# Design review: a nanobody against ribosomal protein eL18

The target was eL18, a protein of the large ribosomal subunit.

Target sequence: MTNQVVIRMAKDLKSASAKNDAPIWAKLAEYALKPSIARRDINLNKIAKLTKENDTVVFPGKVLGTGNVPHKITLCSFSISNSAATKIIENGGKLISYSELIEQNPTGKGVVLLG

Starting nanobody sequence: EVQLVESGGGLVQPGGSLTLSCAASGFTFSREQMAWYRQAPGKKRELVAGITSDGYTVYADSVKGRFTISRDNAKNSVYLQMNSLRAEDTAVYYCAATIYSRGGRYGPMYWGQGTLVTVSS

Here is the predicted structure of the unmutated complex.
Amino acid sequence: MTNQVVIRMAKDLKSASAKNDAPIWAKLAEYALKPSIARRDINLNKIAKLTKENDTVVFPGKVLGTGNVPHKITLCSFSISNSAATKIIENGGKLISYSELIEQNPTGKGVVLLG
Amino acid sequence: EVQLVESGGGLVQPGGSLTLSCAASGFTFSREQMAWYRQAPGKKRELVAGITSDGYTVYADSVKGRFTISRDNAKNSVYLQMNSLRAEDTAVYYCAATIYSRGGRYGPMYWGQGTLVTVSS
């Protein structure tokens, strides 16, 4: 992600937090603005352990392709490897952007924030 | 009622090209992730390509560089351009959609009836 993309994402998340009285978006904006040295990774095995079928899941970092998520989830992350994305979609899962997540669930109720 | 209707399958020579189309109805197409799967005789159904609502694409390793998935939200359609076709690409190809229910929960995965692609001399 470029600095302009990250700044726009953080602004949109903060706005959504205030507009919808939804602290989860402000928390996600905080993660987005962290320095690259605080970069976070998660693999599919860990996601599988922390989630259940039909969860909507957000991870403020990169999703790596080690392992599998054998149940379907809707996943929003800052980035995702091709192998991870393929496996998520292959198991019936869905990848969404932060904009789609806010649009579909403005208050963030029931969203699983990993990390 | 969600409907996915595939077309464009047929018989093609090795090295040839084919474009598959999938017309979608019964849901807000522009919001939904679409995918192509295929199933060859005696094999499990496998992902070929996927495309998110905002245009991010994924491909199975076996088709990368040869196949291209695209979408046209104005026409409620998803496409699979298949180039450099090989005998192992012979399969029934299925269009699939993963549709959100109200409140951001997953709905069931929806499938078309499939279109047969045969790659043979």

The site spanned the target's helix from Asn82 to Glu90, the turn at Gly92 and Gly93, the strand from Lys94 to Ile96, and the helix carrying Glu100 and Glu103. Target Lys72 and Thr74 lay alongside. Residues are numbered sequentially along each chain, without an antibody scheme.

All structures and binding effects here were computed, not measured, and may be mistaken. Each design was made from, and compared with, the best sequence so far, called the template.

## CDR2 and the far end of CDR3

The first design combined Y56P and Y106D. Binder Tyr56 in CDR2 had grazed target Ile80, Asn82, Ala85 and Leu95. Binder Tyr106 in CDR3 had rested against target Lys72, Ile73, Thr74 and Lys94, with a hydrogen bond to the Ile73 backbone. Predicted affinity fell far below that of the template, which stayed in place. No reliable complex emerged. Proline may have distorted CDR2, or aspartate may have forfeited the ring's packing, but the effects could not be separated.

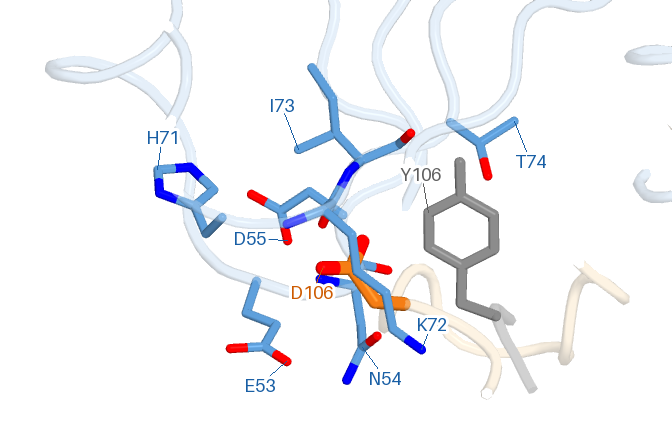
Y106D laid onto the template's pose, with the old side chain gray, the new one orange, and target residues including Lys72, Ile73 and Thr74 blue. In every panel, a dashed line is a polar contact in that particular model; the text goes by what most predictions agree on, which may be fewer bonds.

G107A added a methyl group to a CDR3 glycine whose backbone hydrogen-bonded to target Lys72. In this variant the modelled interaction was greatly strengthened, and it became the template. Ala107 kept that bond, while new ones joined the binder's Thr98 backbone to target Lys94 and binder Tyr100 to target Thr56. Alanine allows fewer backbone conformations than glycine, so it may have steadied CDR3 in a shape suited to the site.

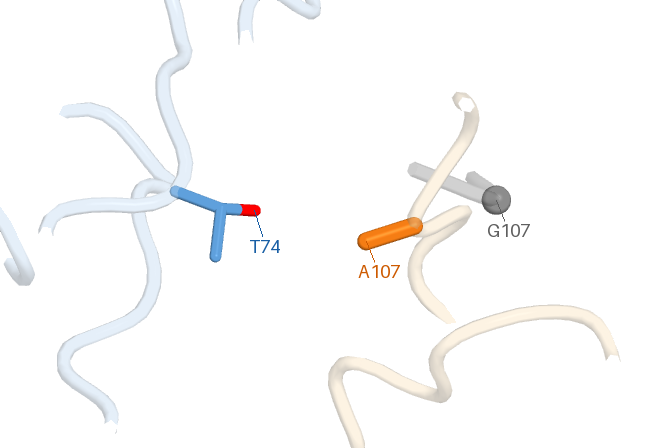
G107A beside target Thr74.

G50S placed a small polar side chain at a CDR2 position with no persistent target contact. The replacement sharply lowered predicted affinity and was dropped. The complex could not be modelled with confidence, so contacts did not explain the loss. One possibility was a lack of room near target Ile89.

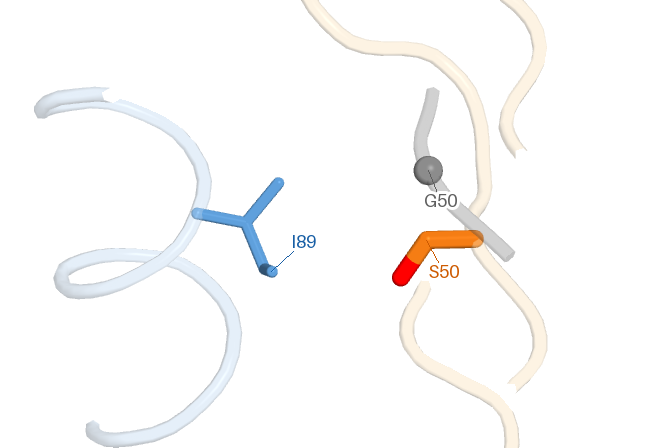
G50S beside target Ile89.

V58F enlarged a CDR2 valine that sat against Ala85, Thr86 and Ile89 on the target's helix. The variant was expected to be far less able to bind, and valine stayed. No dependable binding position was found, perhaps because the rigid ring was too large for the space against the helix.

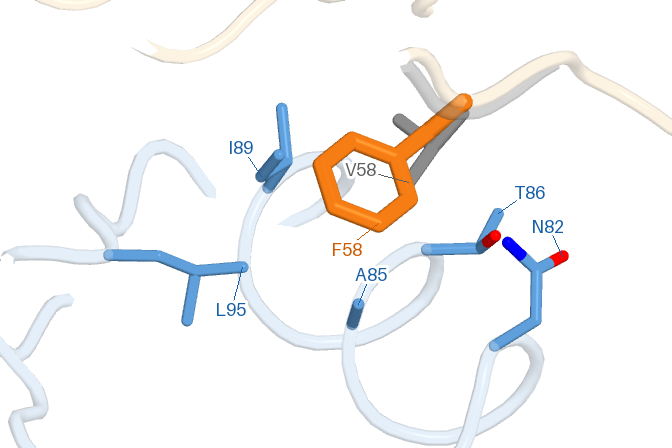
V58F laid onto the template's pose, near target Ala85, Thr86 and Ile89.

S53F and Y56N came together. Binder Ser53 had hydrogen-bonded to target Glu100, and in this template binder Tyr56 hydrogen-bonded to target Asn82 and leaned on Ala85. The sequence containing both replacements was predicted to bind much more loosely and was set aside. Phe53 lay against target Leu95, Ile96 and Ser97, whereas Asn56 made no lasting contact. Added bulk at 53 or lost contact at 56 could have been responsible.

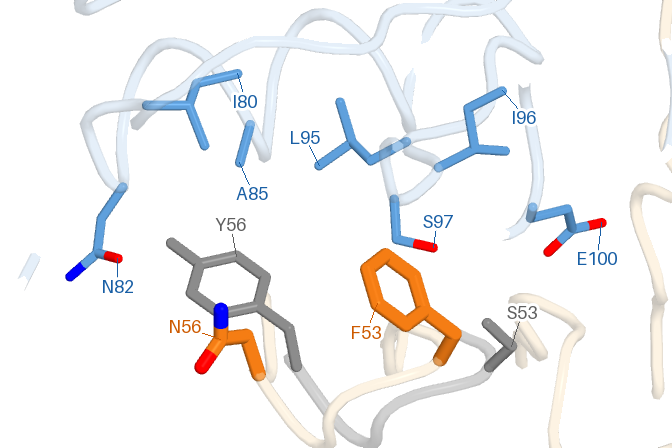
S53F and Y56N with target Asn82, Ala85, Leu95, Ile96, Ser97 and Glu100.

Y56L alone replaced the same tyrosine, which contacted target Asn82 and Ala85. The interface was computed to bind better, and this design became the template. Leu56 only brushed target Ile80, Asn82, Ala85 and Leu95, but the binder's Thr57 backbone gained a hydrogen bond to Asn82. Target Glu100 lost its bond to binder Ser53, gained packing from binder Arg31, and came close to the like charge of binder Glu32. The benefit probably arose from this resettling of the loops more than from leucine's own contacts.

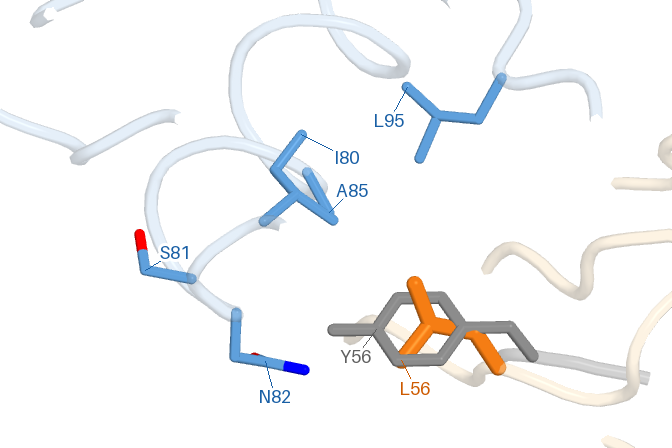
Y56L with target Ile80, Asn82, Ala85 and Leu95.

## CDR3 across the target's strands and loops

The next design paired R105L with P108D. Binder Arg105 had skimmed target Asn54, Asp55, Thr56, Lys109 and Gly110, while binder Pro108 had no stable contact. Predicted affinity increased, and both replacements entered the template. The Leu105 backbone hydrogen-bonded to target Thr56 and Asp108 formed a salt bridge with target Lys72, although a backbone bond between binder Gly103 and target Gln104 disappeared. Removing a positive charge and adding a negative one plausibly suited these lysine-bearing loops, but neither replacement was tested alone.

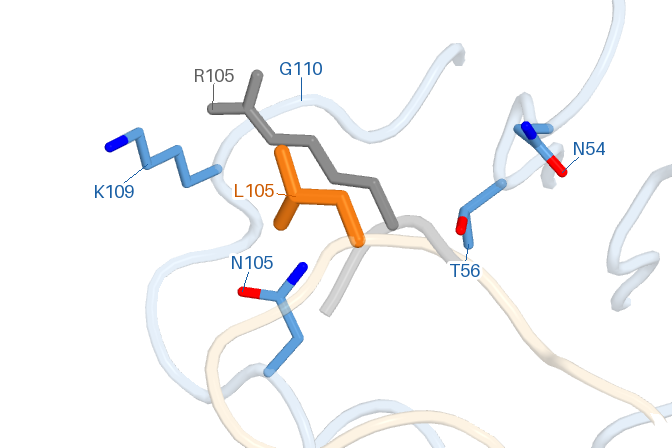
R105L with target Asn54, Thr56, Lys109 and Gly110.

Y106A removed the ring of binder Tyr106, which by now rested only on target Asn54. The modelled interaction was largely preserved, and the template was left as it was. Ala106 still met Asn54, though binder Met109 lost its packing against target Gly92. The ring appeared dispensable in this arrangement of CDR3, which need not have been true of the starting design.

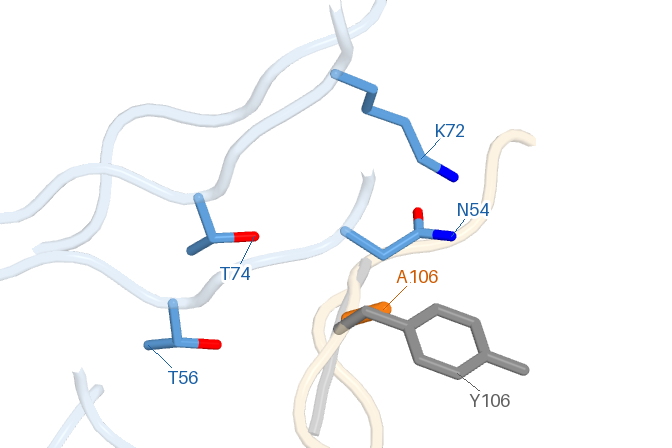
Y106A with target Asn54, Thr56, Lys72 and Thr74.

Y100W enlarged binder Tyr100, which hydrogen-bonded to target Thr56 and Asn105 and nestled among Thr56, Thr74, Lys94, Ile96, Leu101 and Gln104. The replacement left predicted affinity about unchanged, so tyrosine stayed. Trp100 lost the hydrogen bonds and the Leu101 contact but kept the other packing. Its broader ring may have compensated, or those bonds may have contributed little.

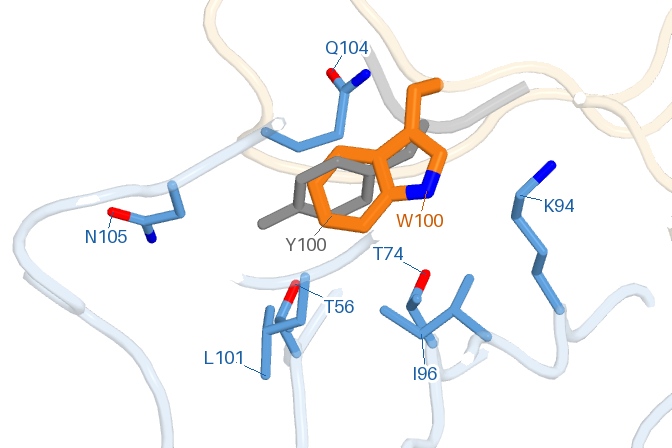
Y100W among target Thr56, Thr74, Lys94, Ile96 and Gln104.

## CDR1 at the target's strand

Q33N shortened a binder glutamine that lay against target Ile89 and Lys94 and hydrogen-bonded to the backbone of Gly93 and Leu95. This was expected to leave the nanobody far less able to bind, and it was not kept. No trustworthy complex was obtained. Asparagine carries the same amide on a chain one carbon shorter, so it probably could not reach the target's backbone in the same way.

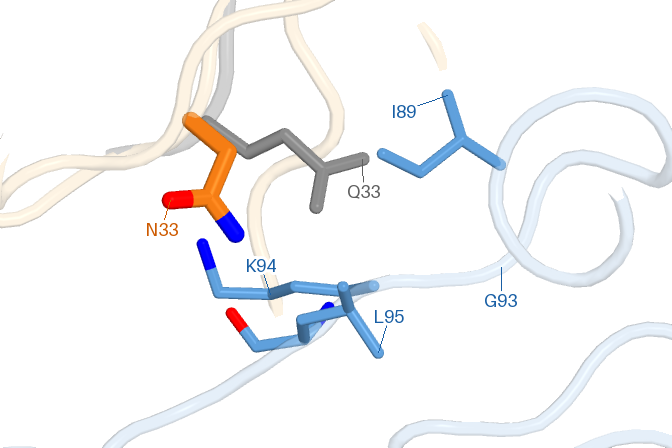
Q33N laid onto the template's pose, with target Ile89, Gly93, Lys94 and Leu95.

## CDR2 at the helix, CDR3 at the turn and strands

T57P altered a CDR2 residue whose backbone hydrogen-bonded to target Asn82. The sequence was predicted to bind more loosely, and threonine stayed. Pro57 made only glancing contact with Asn82. The binder's Tyr59 backbone bonded to Asn82 instead, and binder Leu47 gained packing against target Thr86 and a backbone bond to Glu90. However, binder Val58 slipped off target Ile89, and binder Leu105 lost its bond to target Thr56. Proline is rigid and lacks a backbone NH, which may have forced this less favorable fit.

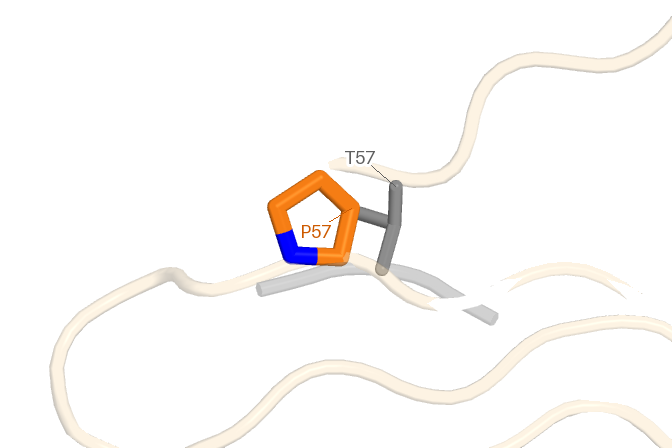
T57P, with no target residue close enough to be drawn.

L105V shortened the CDR3 leucine whose backbone bonded to target Thr56. The interface was computed to bind about as well, and the template kept leucine. Val105 made the same bond, which suggested that the exact shape of this aliphatic side chain mattered little.

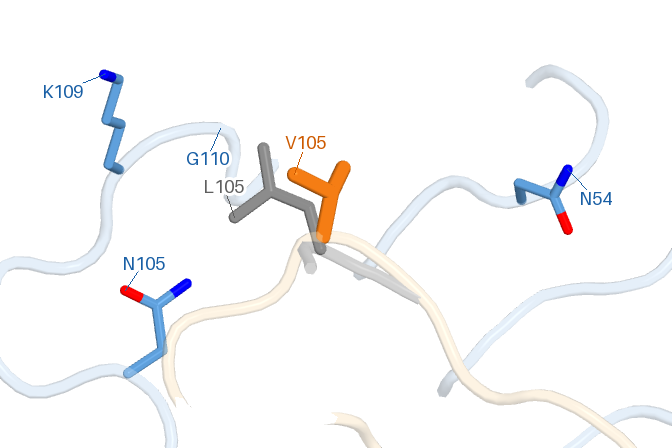
L105V with target Asn54, Asn105, Lys109 and Gly110.

V58W put tryptophan where binder Val58 met target Ala85, Thr86 and Ile89. Predicted affinity decreased steeply, and the design was discarded. As with phenylalanine, no convincing bound arrangement emerged, consistent with too little room for an aromatic ring.

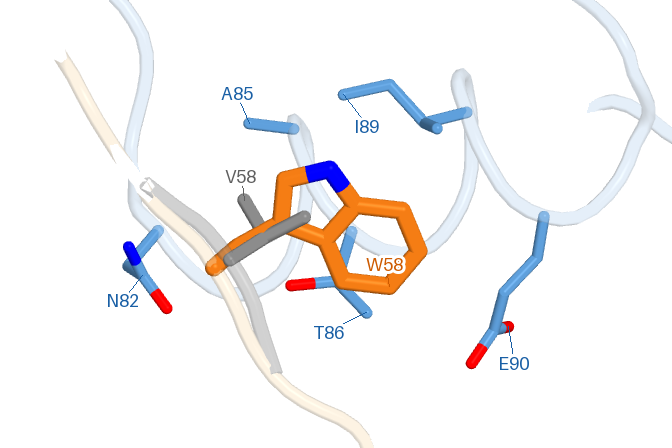
V58W laid onto the template's pose, near target Ala85, Thr86 and Ile89.

M109T exchanged the CDR3 methionine resting on target Gly92 for a shorter, polar residue. The modelled interaction was essentially preserved, and the template did not change. Thr109 scarcely reached Gly92, so that packing probably added little.

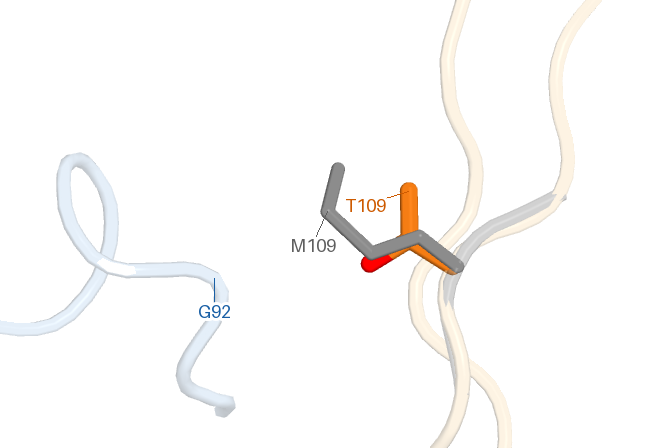
M109T beside target Gly92.

T98D introduced a negative charge at binder Thr98, which lay against target Lys94 and hydrogen-bonded to it through its own backbone. The replacement greatly lowered predicted affinity and was not carried forward. The nanobody could not be placed reliably on the target. Despite the nearby lysine, aspartate may have been costly to bury, especially as binder Glu32 already supplied a counter-charge.

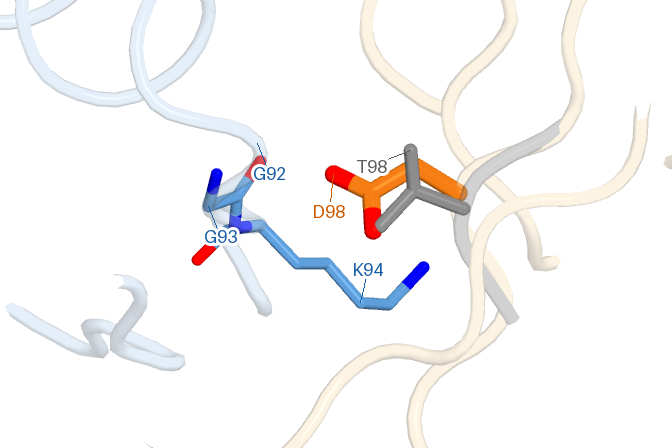
T98D laid onto the template's pose, with target Gly92, Gly93 and Lys94.

V58L lengthened the binder valine facing target Ala85, Thr86 and Ile89. The variant was expected to be less able to bind, so valine again remained. Leu58 contacted target Asn82, Ala85 and Ile89, and the binder's Thr57 backbone lost its bond to Asn82. The loss was milder than with either aromatic residue, suggesting a penalty that grew with bulk.

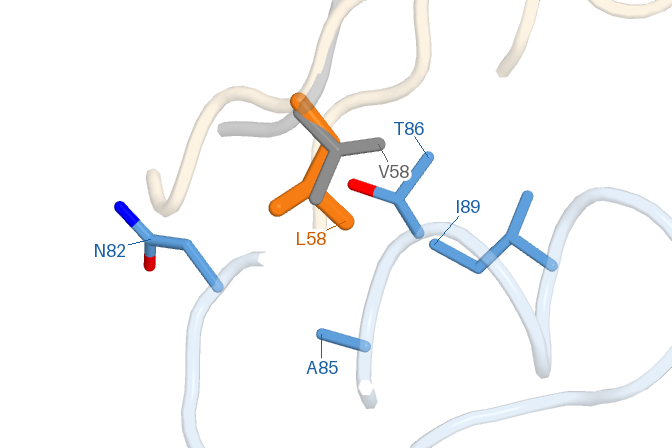
V58L with target Asn82, Ala85, Thr86 and Ile89.

## The whole interface

The best design carried Y56L, R105L, G107A and P108D. Its interface was modelled with confidence, and it was predicted to bind far better than the starting nanobody.

Final sequence: EVQLVESGGGLVQPGGSLTLSCAASGFTFSREQMAWYRQAPGKKRELVAGITSDGLTVYADSVKGRFTISRDNAKNSVYLQMNSLRAEDTAVYYCAATIYSRGGLYADMYWGQGTLVTVSS

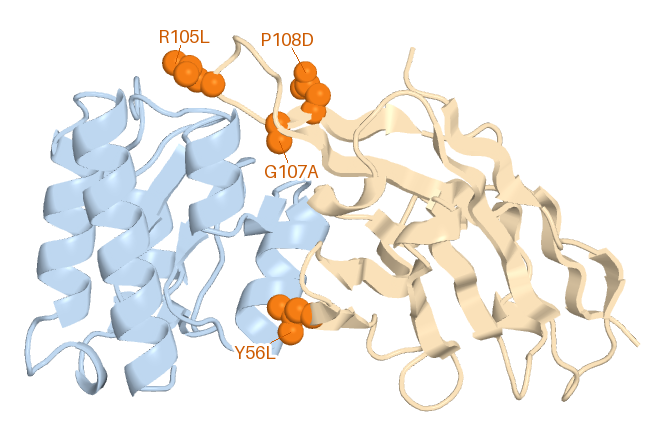
The final complex, with the target pale blue, the binder pale orange, and side chains that differ from the start shown as orange spheres.

The predictions favored a binder centered on target Ile89 and Lys94. On the binder, that meant a glutamine at 33 long enough to reach the target's backbone, a compact valine at 58 against the helix, and a neutral threonine at 98 beside Lys94. Either tyrosine or tryptophan supplied broad packing at 100. The predictions also favored alanine over glycine at 107, leucine at 56, and a neutral aliphatic residue at 105 together with aspartate at 108 facing target Lys72. Binder positions 106 and 109 tolerated smaller side chains in the final template.

They disfavored serine in place of Gly50, a shorter amide at 33, proline at 57, extra bulk at 58 and aspartate at 98. Y56P with Y106D, and S53F with Y56N, were disfavored as pairs, with the share of each replacement unresolved.